# Fitting a minibinder to a Clostridioides difficile alcohol dehydrogenase

The target, from an iron-containing alcohol dehydrogenase: MNFNYNLPVNILFGRGRINDVGKEVSKYGKKVLIVTGKNSTKKTGLLDKTIDLLKDSKIEYEVFDRVEQNPLITTIYSGVEIIKSTGCDCVLGLGGGSIMDAAKSIAFSYKNPGDLNDYIFGIRQGEEALPIILVPTTSGTGSEGNCFAVLTNSETKDKKSIKKNSMYAKASILTQNLWLQCQNI

The starting binder, 70 residues long: DEEEYRDLMTLIRVLANIIVSLKAMGQLNSPESKKQIRDFGKKIMKEFGIDDYNKLKSMVKKAKEEARNQ

In silico complex, binder last:
């Protein structure tokens, strides 16, 4: 089965829809920060395939692969520093829930300076984020459809959600063959 | 089959997460949001051969509870 559906997020669902990633990113940017995990997308060849598809669409890229489970706020800042130093103008989350949460949060934090905790607790609102594309590799929580990210405070170790309207992905590419493989672990 | 069920539940979870986030952002009550949610639910029903909308709503309600798992 294969379809598109546009709510606040444009949902691209179907086998092989990963082949649309270059086209989708090109709608929003010329240089993408790929937020991905340390191992699994490299090991399966998914990262290399995604890079090749981006190159075919003339999209430059940088890779940020230092995201842990329940990402730390300090990890988010590390991703922001890569954007600042490289000039990425959009963010691609390629992975599971923690990766997607990191991608959303990096895209938001880059456009909204200061302490991310102020935005988490509603002291500051923020309005913008860089454009976000998501490619989930798990049949996980459905985070690719929401505007939330769960982050870990680096000092207190408390987990808190950041919830911002600008953190909806522009497109989420749901290629279910990848999920079945990852779920068998 | 297991593959079809997994596809169904993935889409149910996405719809549930859209609803939860629209509510959290104060956007759930607009006529446009309600129509889009209903229409996405009907598309899921059509693609998976579900005839009972109340069955879909029950699956979405359960997935919404899971989505609030922060």
């Amino acid at each position: 089965m294969n379809f598109n559906y546009n709510l606040p997020v444009n949902i691209l669902f179907g086998r092989g829809r990963i082949n649309d990633v270059g086209k989708e990113v090109s709608k929003y940017g010329k240089k993408v920060l790929i937020v991905t995990g340390k191992n699994s997308t490299k090991k399966t060849g998914l990262l290399d395939k995604t890079i090749d598809l981006l190159k075919d669409s003339k999209i430059e890229y940088e890779v940020f692969d230092r995201v842990e489970q329940n990402p730390l706020i300090t990890t988010i800042y590390s991703g922001v520093e890569i954007i600042k130093s490289t000039g990425c103008d959009c963010v691609l989350g390629l992975g599971g829930g923690s990766i997607m949460d990191a991608a959303k949060s990096i895209a938001f934090s880059y456009k909204n300076p200061g302490d991310l905790n102020d935005y988490i607790f509603g002291i500051r609102q923020g309005e913008e984020a860089l454009p976000i594309i998501l490619v989930p590799t798990t049949s996980g929580t459905g985070s690719e459809g929401n505007c939330f990210a769960v982050l870990t405070n680096s000092e207190t170790k408390d987990k808190k959600s950041i919830k911002k309207n600008s953190m909806y992905a522009k497109a989420s590419i749901l290629t279910q063959n990848l999920w079945l493989q990852c779920q068998n672990i | 089959d297991e593959e079809e069920y997994r596809d169904l539940m993935t889409l149910i979870r996405v719809l549930a997460n859209i609803i939860v986030s629209l509510k959290a952002m104060g956007q759930l009550n607009s006529p446009e949001s309600k129509k889009q949610i209903r229409d996405f639910g009907k598309k899921i029903m059509k693609e998976f051969g579900i005839d009972d909308y109340n069955k879909l709503k029950s699956m979405v309600k359960k997935a919404k509870e899971e989505a609030r798992n922060q």

The binder's first helix lies across the target's loops around Ser139 to Phe148, with Trp179 toward one end and Tyr168 toward the other. Its second helix meets the target's N-terminal stretch, Met1 to Leu7. Every structure and binding verdict here comes from computation, not measurement.

Each mutant carries several replacements in the parent sequence, the leading binder at that point, and is compared with it.

## The middle of the first helix

Q: What does T10Y/A24V/K43W/Q70W do?

A: It underperforms in silico. The binder's Tyr10 reaches beyond the target's Trp179 to hydrogen-bond with Glu144, and both new tryptophans add contacts. However, the binder's Arg6, Asp7 and Val14 each lose a partner, so the added bulk may unsettle the first helix.

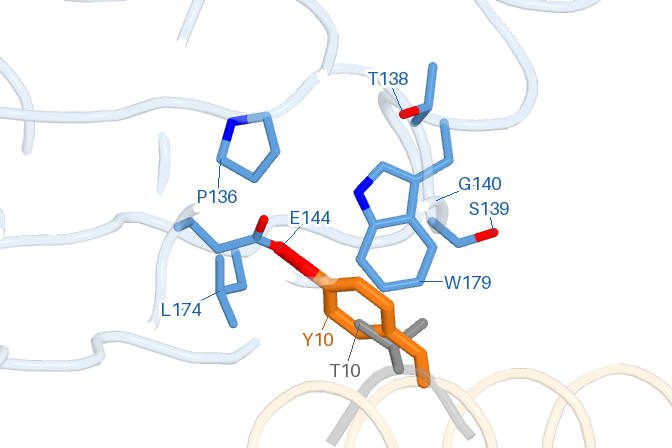
T10Y near the target's Glu144, Leu174 and Trp179, with the old side chain gray, the new one orange and target residues blue. Only one of the repeated predictions is pictured each time, with dashes for its possible hydrogen bonds; the discussion ignores those that don't recur across predictions.

Q: How does V14I/D39G/K43L fare?

A: It is expected to be a much stronger binder and becomes the parent sequence. The binder's Ile14, one carbon larger than valine, keeps the target's Ile11 and Glu144 and reaches Leu174. On the second helix, Leu43 adds the target's Tyr5 to its Phe3 contact, while position 39 still only grazes Tyr5. Better hydrophobic packing is a plausible cause, though no replacement is isolated.

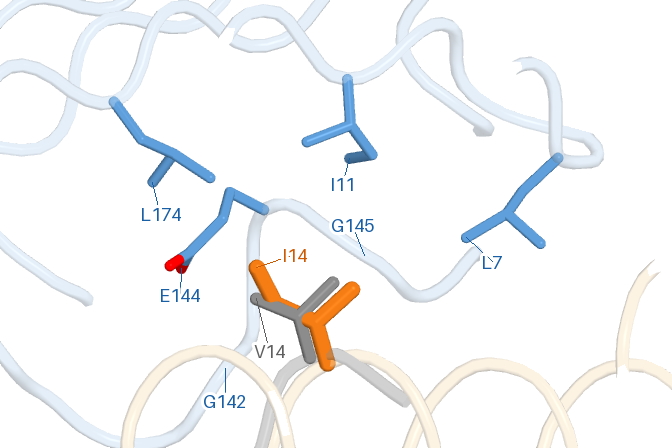
V14I among the target's Ile11, Glu144 and Leu174.

Q: What about S21G/Q27E/K55E?

A: This mutant underperforms badly in silico. The binder's Ser21 nestles against the target's Asn146, Phe148 and Tyr168 and hydrogen-bonds to the Cys147 backbone. Glycine loses that bond and most of the packing, and tends to destabilize helices. Neither new glutamate holds a lasting contact.

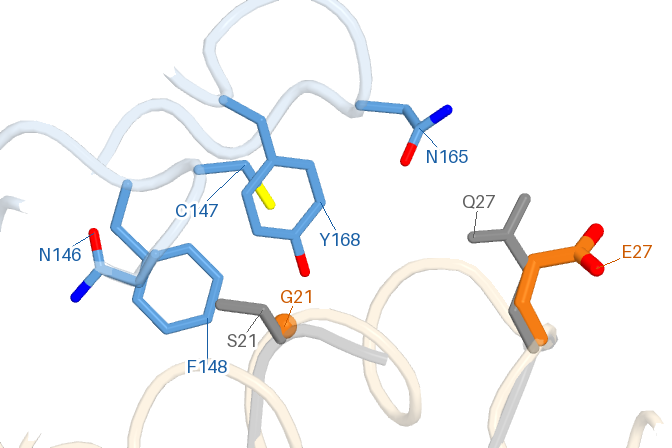
S21G/Q27E with the target's Cys147, Phe148, Asn165 and Tyr168.

## The edges of the site

Q: Where does R6P/A24I/Q70M land?

A: A much weaker binder is predicted. The binder's Arg6 rests against the target's Ser139 and Trp179, whereas proline leaves both and may distort the helix. At the binder's tail, Met70 loses a backbone hydrogen bond to the target's Ser161. Position 24 simply keeps the target's Phe148.

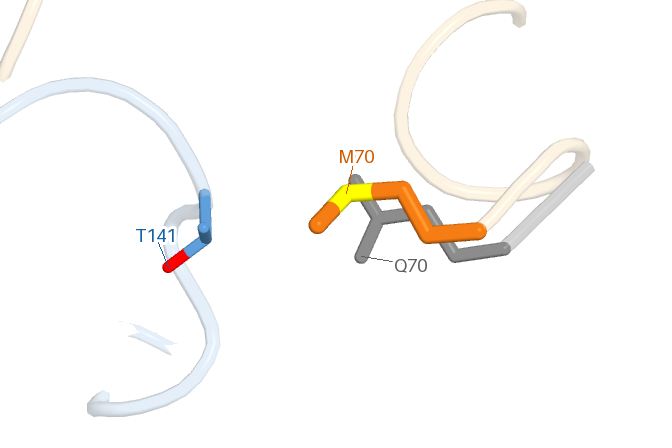
Q70M beside the target's Thr141.

Q: What comes of R13K/M25Q/K46R/E47D?

A: In silico, it underperforms the parent sequence. The binder's Lys13 shifts from the target's Thr141 to Gly140, and its Asn17 loses a hydrogen bond to that loop. The binder's Gln25 keeps the target's Cys147 and Asn165 but gives up Lys163 and Lys164. Contacts at positions 46 and 47 are unchanged.

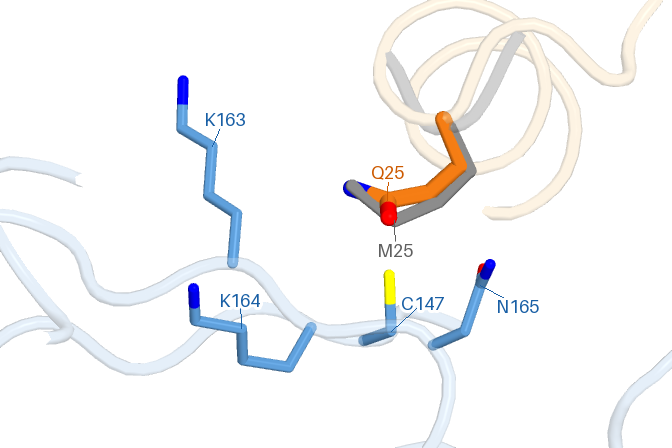
M25Q beside the target's Cys147, Lys163, Lys164 and Asn165.

Q: And I18V/K23E/M25Q/A67V?

A: It outperforms in silico, and these replacements join the parent sequence. The binder's Val18 retains the target's Leu7, Pro8 and Gly145, while its Asn17 gains a hydrogen bond to the target's Gly142 backbone. The binder's Glu23 and Val67 make little or no contact. Gln25 behaves as in the previous mutant, so it is tolerable in this company. The contacts do not clearly explain the gain.

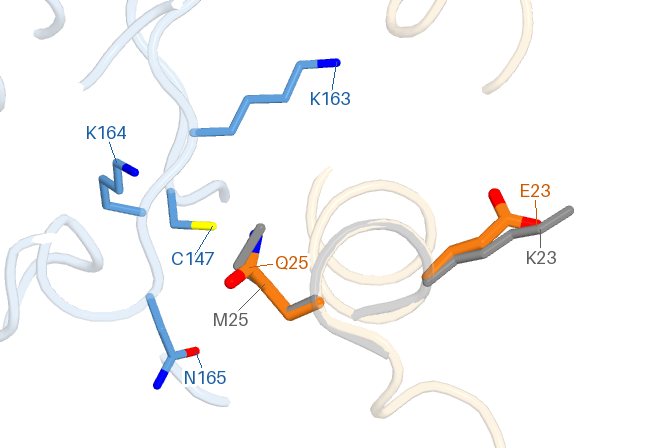
M25Q/K23E with the target's Cys147, Lys163, Lys164 and Asn165.

## Where the helices meet the target's N-terminal region

Q: How does D7F/K35T/Q36L compare?

A: It is expected to be a far weaker binder, and its placement is too uncertain to read contacts. In the parent sequence, Asp7 hydrogen-bonds to the target's Gln176, and Gln36 to the target's Asn6 backbone. Hydrophobic side chains cannot supply those bonds, which may contribute.

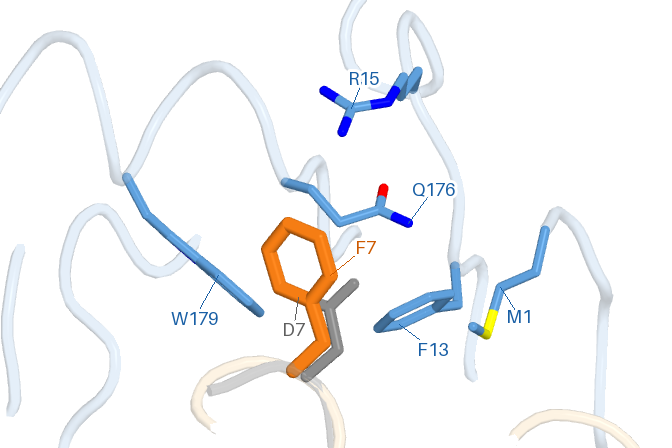
D7F near the target's Phe13, Arg15 and Gln176.

Q: What happens with I14Y/S21Q/F40Y/F48W?

A: It underperforms by a wide margin in silico, and the binder sits differently. Both new tyrosines hydrogen-bond to the target's Glu144, but position 14 leaves the target's Ile11, position 40 leaves Phe3 and Tyr5, and position 48 leaves Met1. The binder's Gln21 moves to the target's Thr141. The larger side chains probably do not fit the original arrangement.

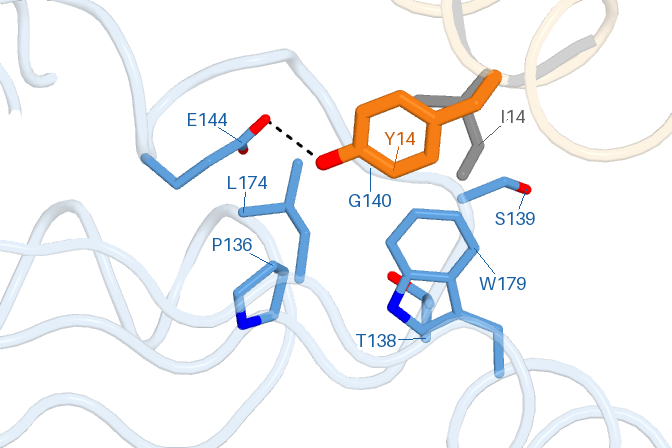
I14Y near the target's Glu144, Leu174 and Trp179, with the old binder laid onto the new pose.

Q: What is the result of L11M/F48V/Q70E?

A: The prediction is a much weaker binder. The binder's Leu11 sits against the target's Phe3 and Phe13, and methionine trades Phe13 for Met1. The binder's shorter Val48 lets go of the target's Met1, while position 70 stays marginal. A looser hydrophobic cluster may be responsible.

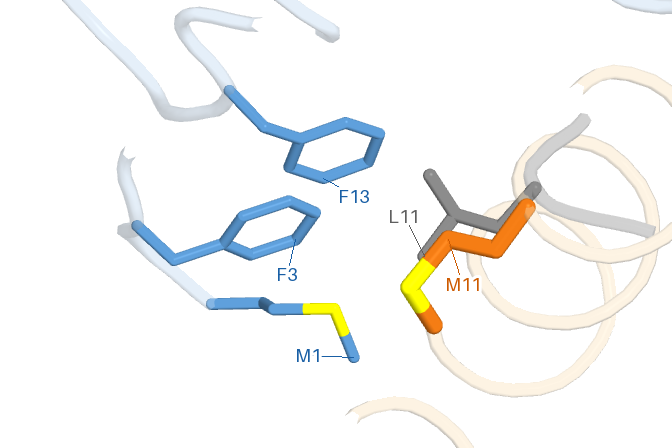
L11M among the target's Met1, Phe3 and Phe13.

## Along both binding helices

Q: What does T10S/R13K/L43Y/Q70M bring?

A: It underperforms in silico. The binder's Ser10 keeps the target's Trp179 but loses threonine's hydrogen bond to Ser139. Its Lys13 bonds to the target's Ser139 and Gly140 backbone, its Tyr43 keeps the target's Phe3, and its Met70 settles against the target's Thr141. Both mutants carrying R13K fall behind, hinting that arginine fits better.

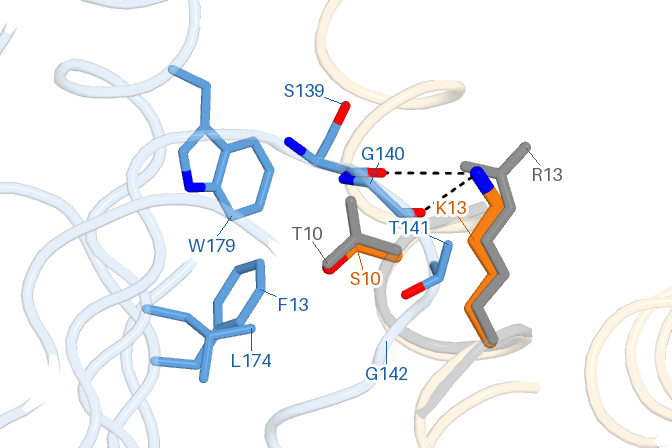
R13K/T10S beside the target's Ser139, Gly140, Thr141 and Trp179.

Q: How does R6I/L22W/A24V/Q25D turn out?

A: It is expected to be a much weaker binder. The binder's Asp25 forms a salt bridge with the target's Lys163, and its Trp22 hydrogen-bonds to the target's Tyr168. Yet Ile6 only brushes the target's Ser139 and Trp179, and the binder's Val18, Val20 and position 24 lose packing. The new polar links apparently cannot compensate.

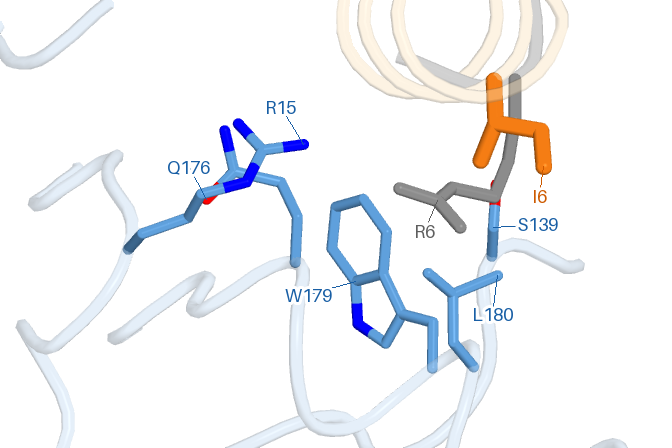
R6I near the target's Arg15, Ser139, Trp179 and Leu180.

Q: And R6K/L22E/F40I?

A: In silico, it underperforms heavily. The binder's Lys6 keeps a positive charge but loses the target's Trp179, suggesting that charge alone does not explain arginine's fit. Its Ile40 loses the target's Phe3, an aromatic partner. Although Glu22 hydrogen-bonds to the target's Tyr168, the binder's Val18 slips off the target's Leu7 and Gly145.

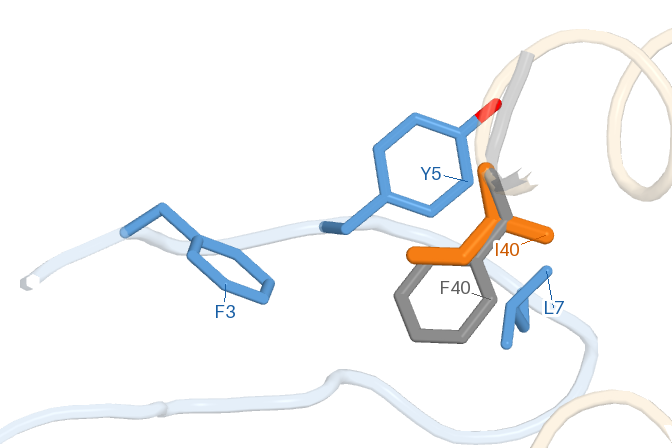
F40I beside the target's Phe3, Tyr5 and Leu7.

Q: What follows from D7Y/T10V/Q27T/K35W?

A: A far weaker binder is expected. The binder's Tyr7 hydrogen-bonds to the target's Arg15 instead of Gln176 and leaves Phe13. Val10 lacks the hydroxyl that bonded to the target's Ser139, and the binder's Arg6 loses the target's Ser139 and Trp179. Positions 27 and 35 remain peripheral, so the trouble probably lies early in the first helix.

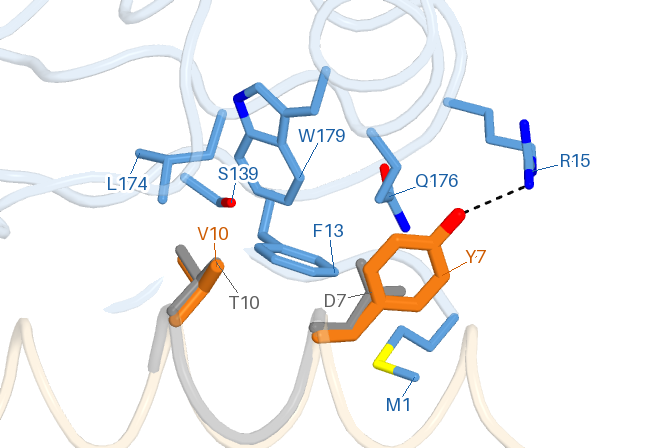
D7Y/T10V among the target's Phe13, Arg15, Ser139, Gln176 and Trp179.

Q: How does E3Q/S21E/G39F/L43D do?

A: It underperforms severely in silico, with no reliable binding arrangement. The parent sequence offers clues: E3Q removes the charge paired with the target's Arg15, S21E puts a larger, charged group in a snug spot, and L43D swaps the hydrophobic partner of the target's Phe3 for an acid.

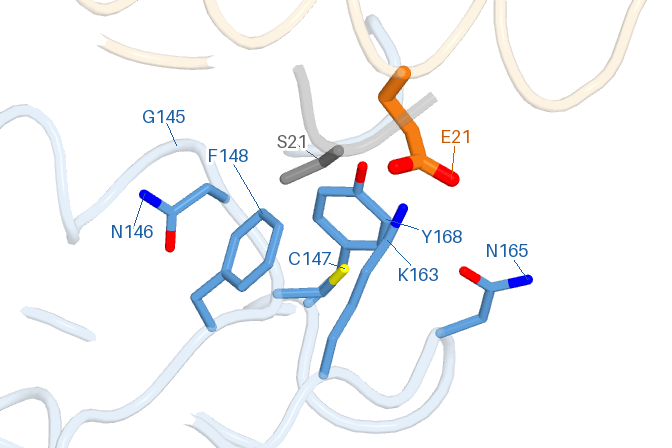
S21E near the target's Asn146, Cys147, Phe148 and Tyr168.

Q: What about I14K/N17F/E47S?

A: It is predicted to be a much weaker binder, and the model cannot place it dependably. I14K puts a charge where isoleucine meets the target's Ile11 and Leu174. N17F removes the amide that hydrogen-bonds with the target's Thr141, Gly142 and Asn146. Either could disrupt the center of the interface.

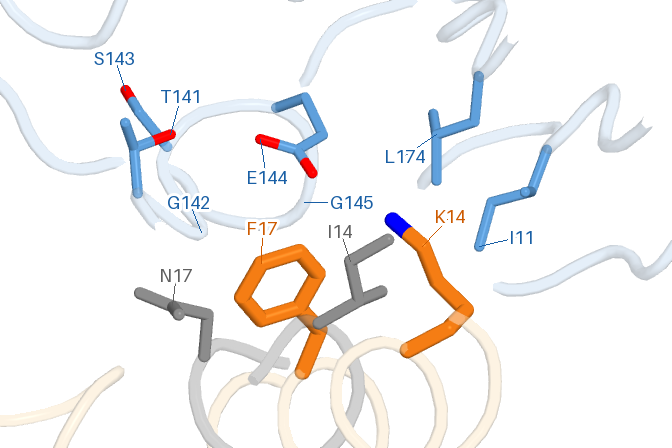
N17F/I14K among the target's Ile11, Thr141, Gly142, Glu144 and Leu174.

## The whole interface

The best design overall carries V14I/I18V/K23E/M25Q/D39G/K43L/A67V. It has a confidently predicted interface and far outperforms the starting binder in silico.

Its sequence: DEEEYRDLMTLIRILANVIVSLEAQGQLNSPESKKQIRGFGKLIMKEFGIDDYNKLKSMVKKAKEEVRNQ

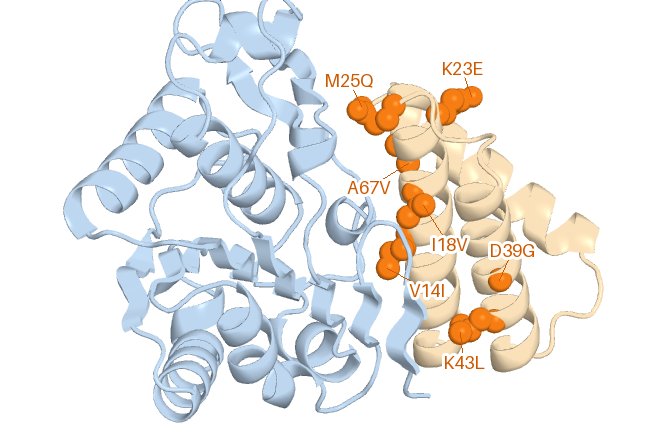
The final complex, with the target pale blue, the binder pale orange and side chains that differ from the start as orange spheres.

What does this target want? Since replacements always come in groups, each preference is an inference.

The predictions favor medium-sized hydrophobic side chains at the binder's core: Leu11, Ile14 and Val18, facing the target's Phe13, Ile11 and Pro8 respectively. On the second helix, they favor Phe40, Leu43 and Phe48 covering the target's Met1, Phe3 and Tyr5.

Around that core, they favor compact hydrogen-bonding residues on the binder: Asp7 for the target's Gln176, Thr10 for Ser139, Asn17 for the Thr141 to Asn146 loop, and Ser21 for the Cys147 backbone. The binder's Glu3, Arg6, Arg13 and Gln36 also look worth keeping.

They disfavor aromatic rings at binder positions 7, 10, 14 and 17, proline or glycine in the first helix, and charges in place of hydrophobic contacts. Extra hydrogen bonds or salt bridges do not appear to repay the loss of close packing.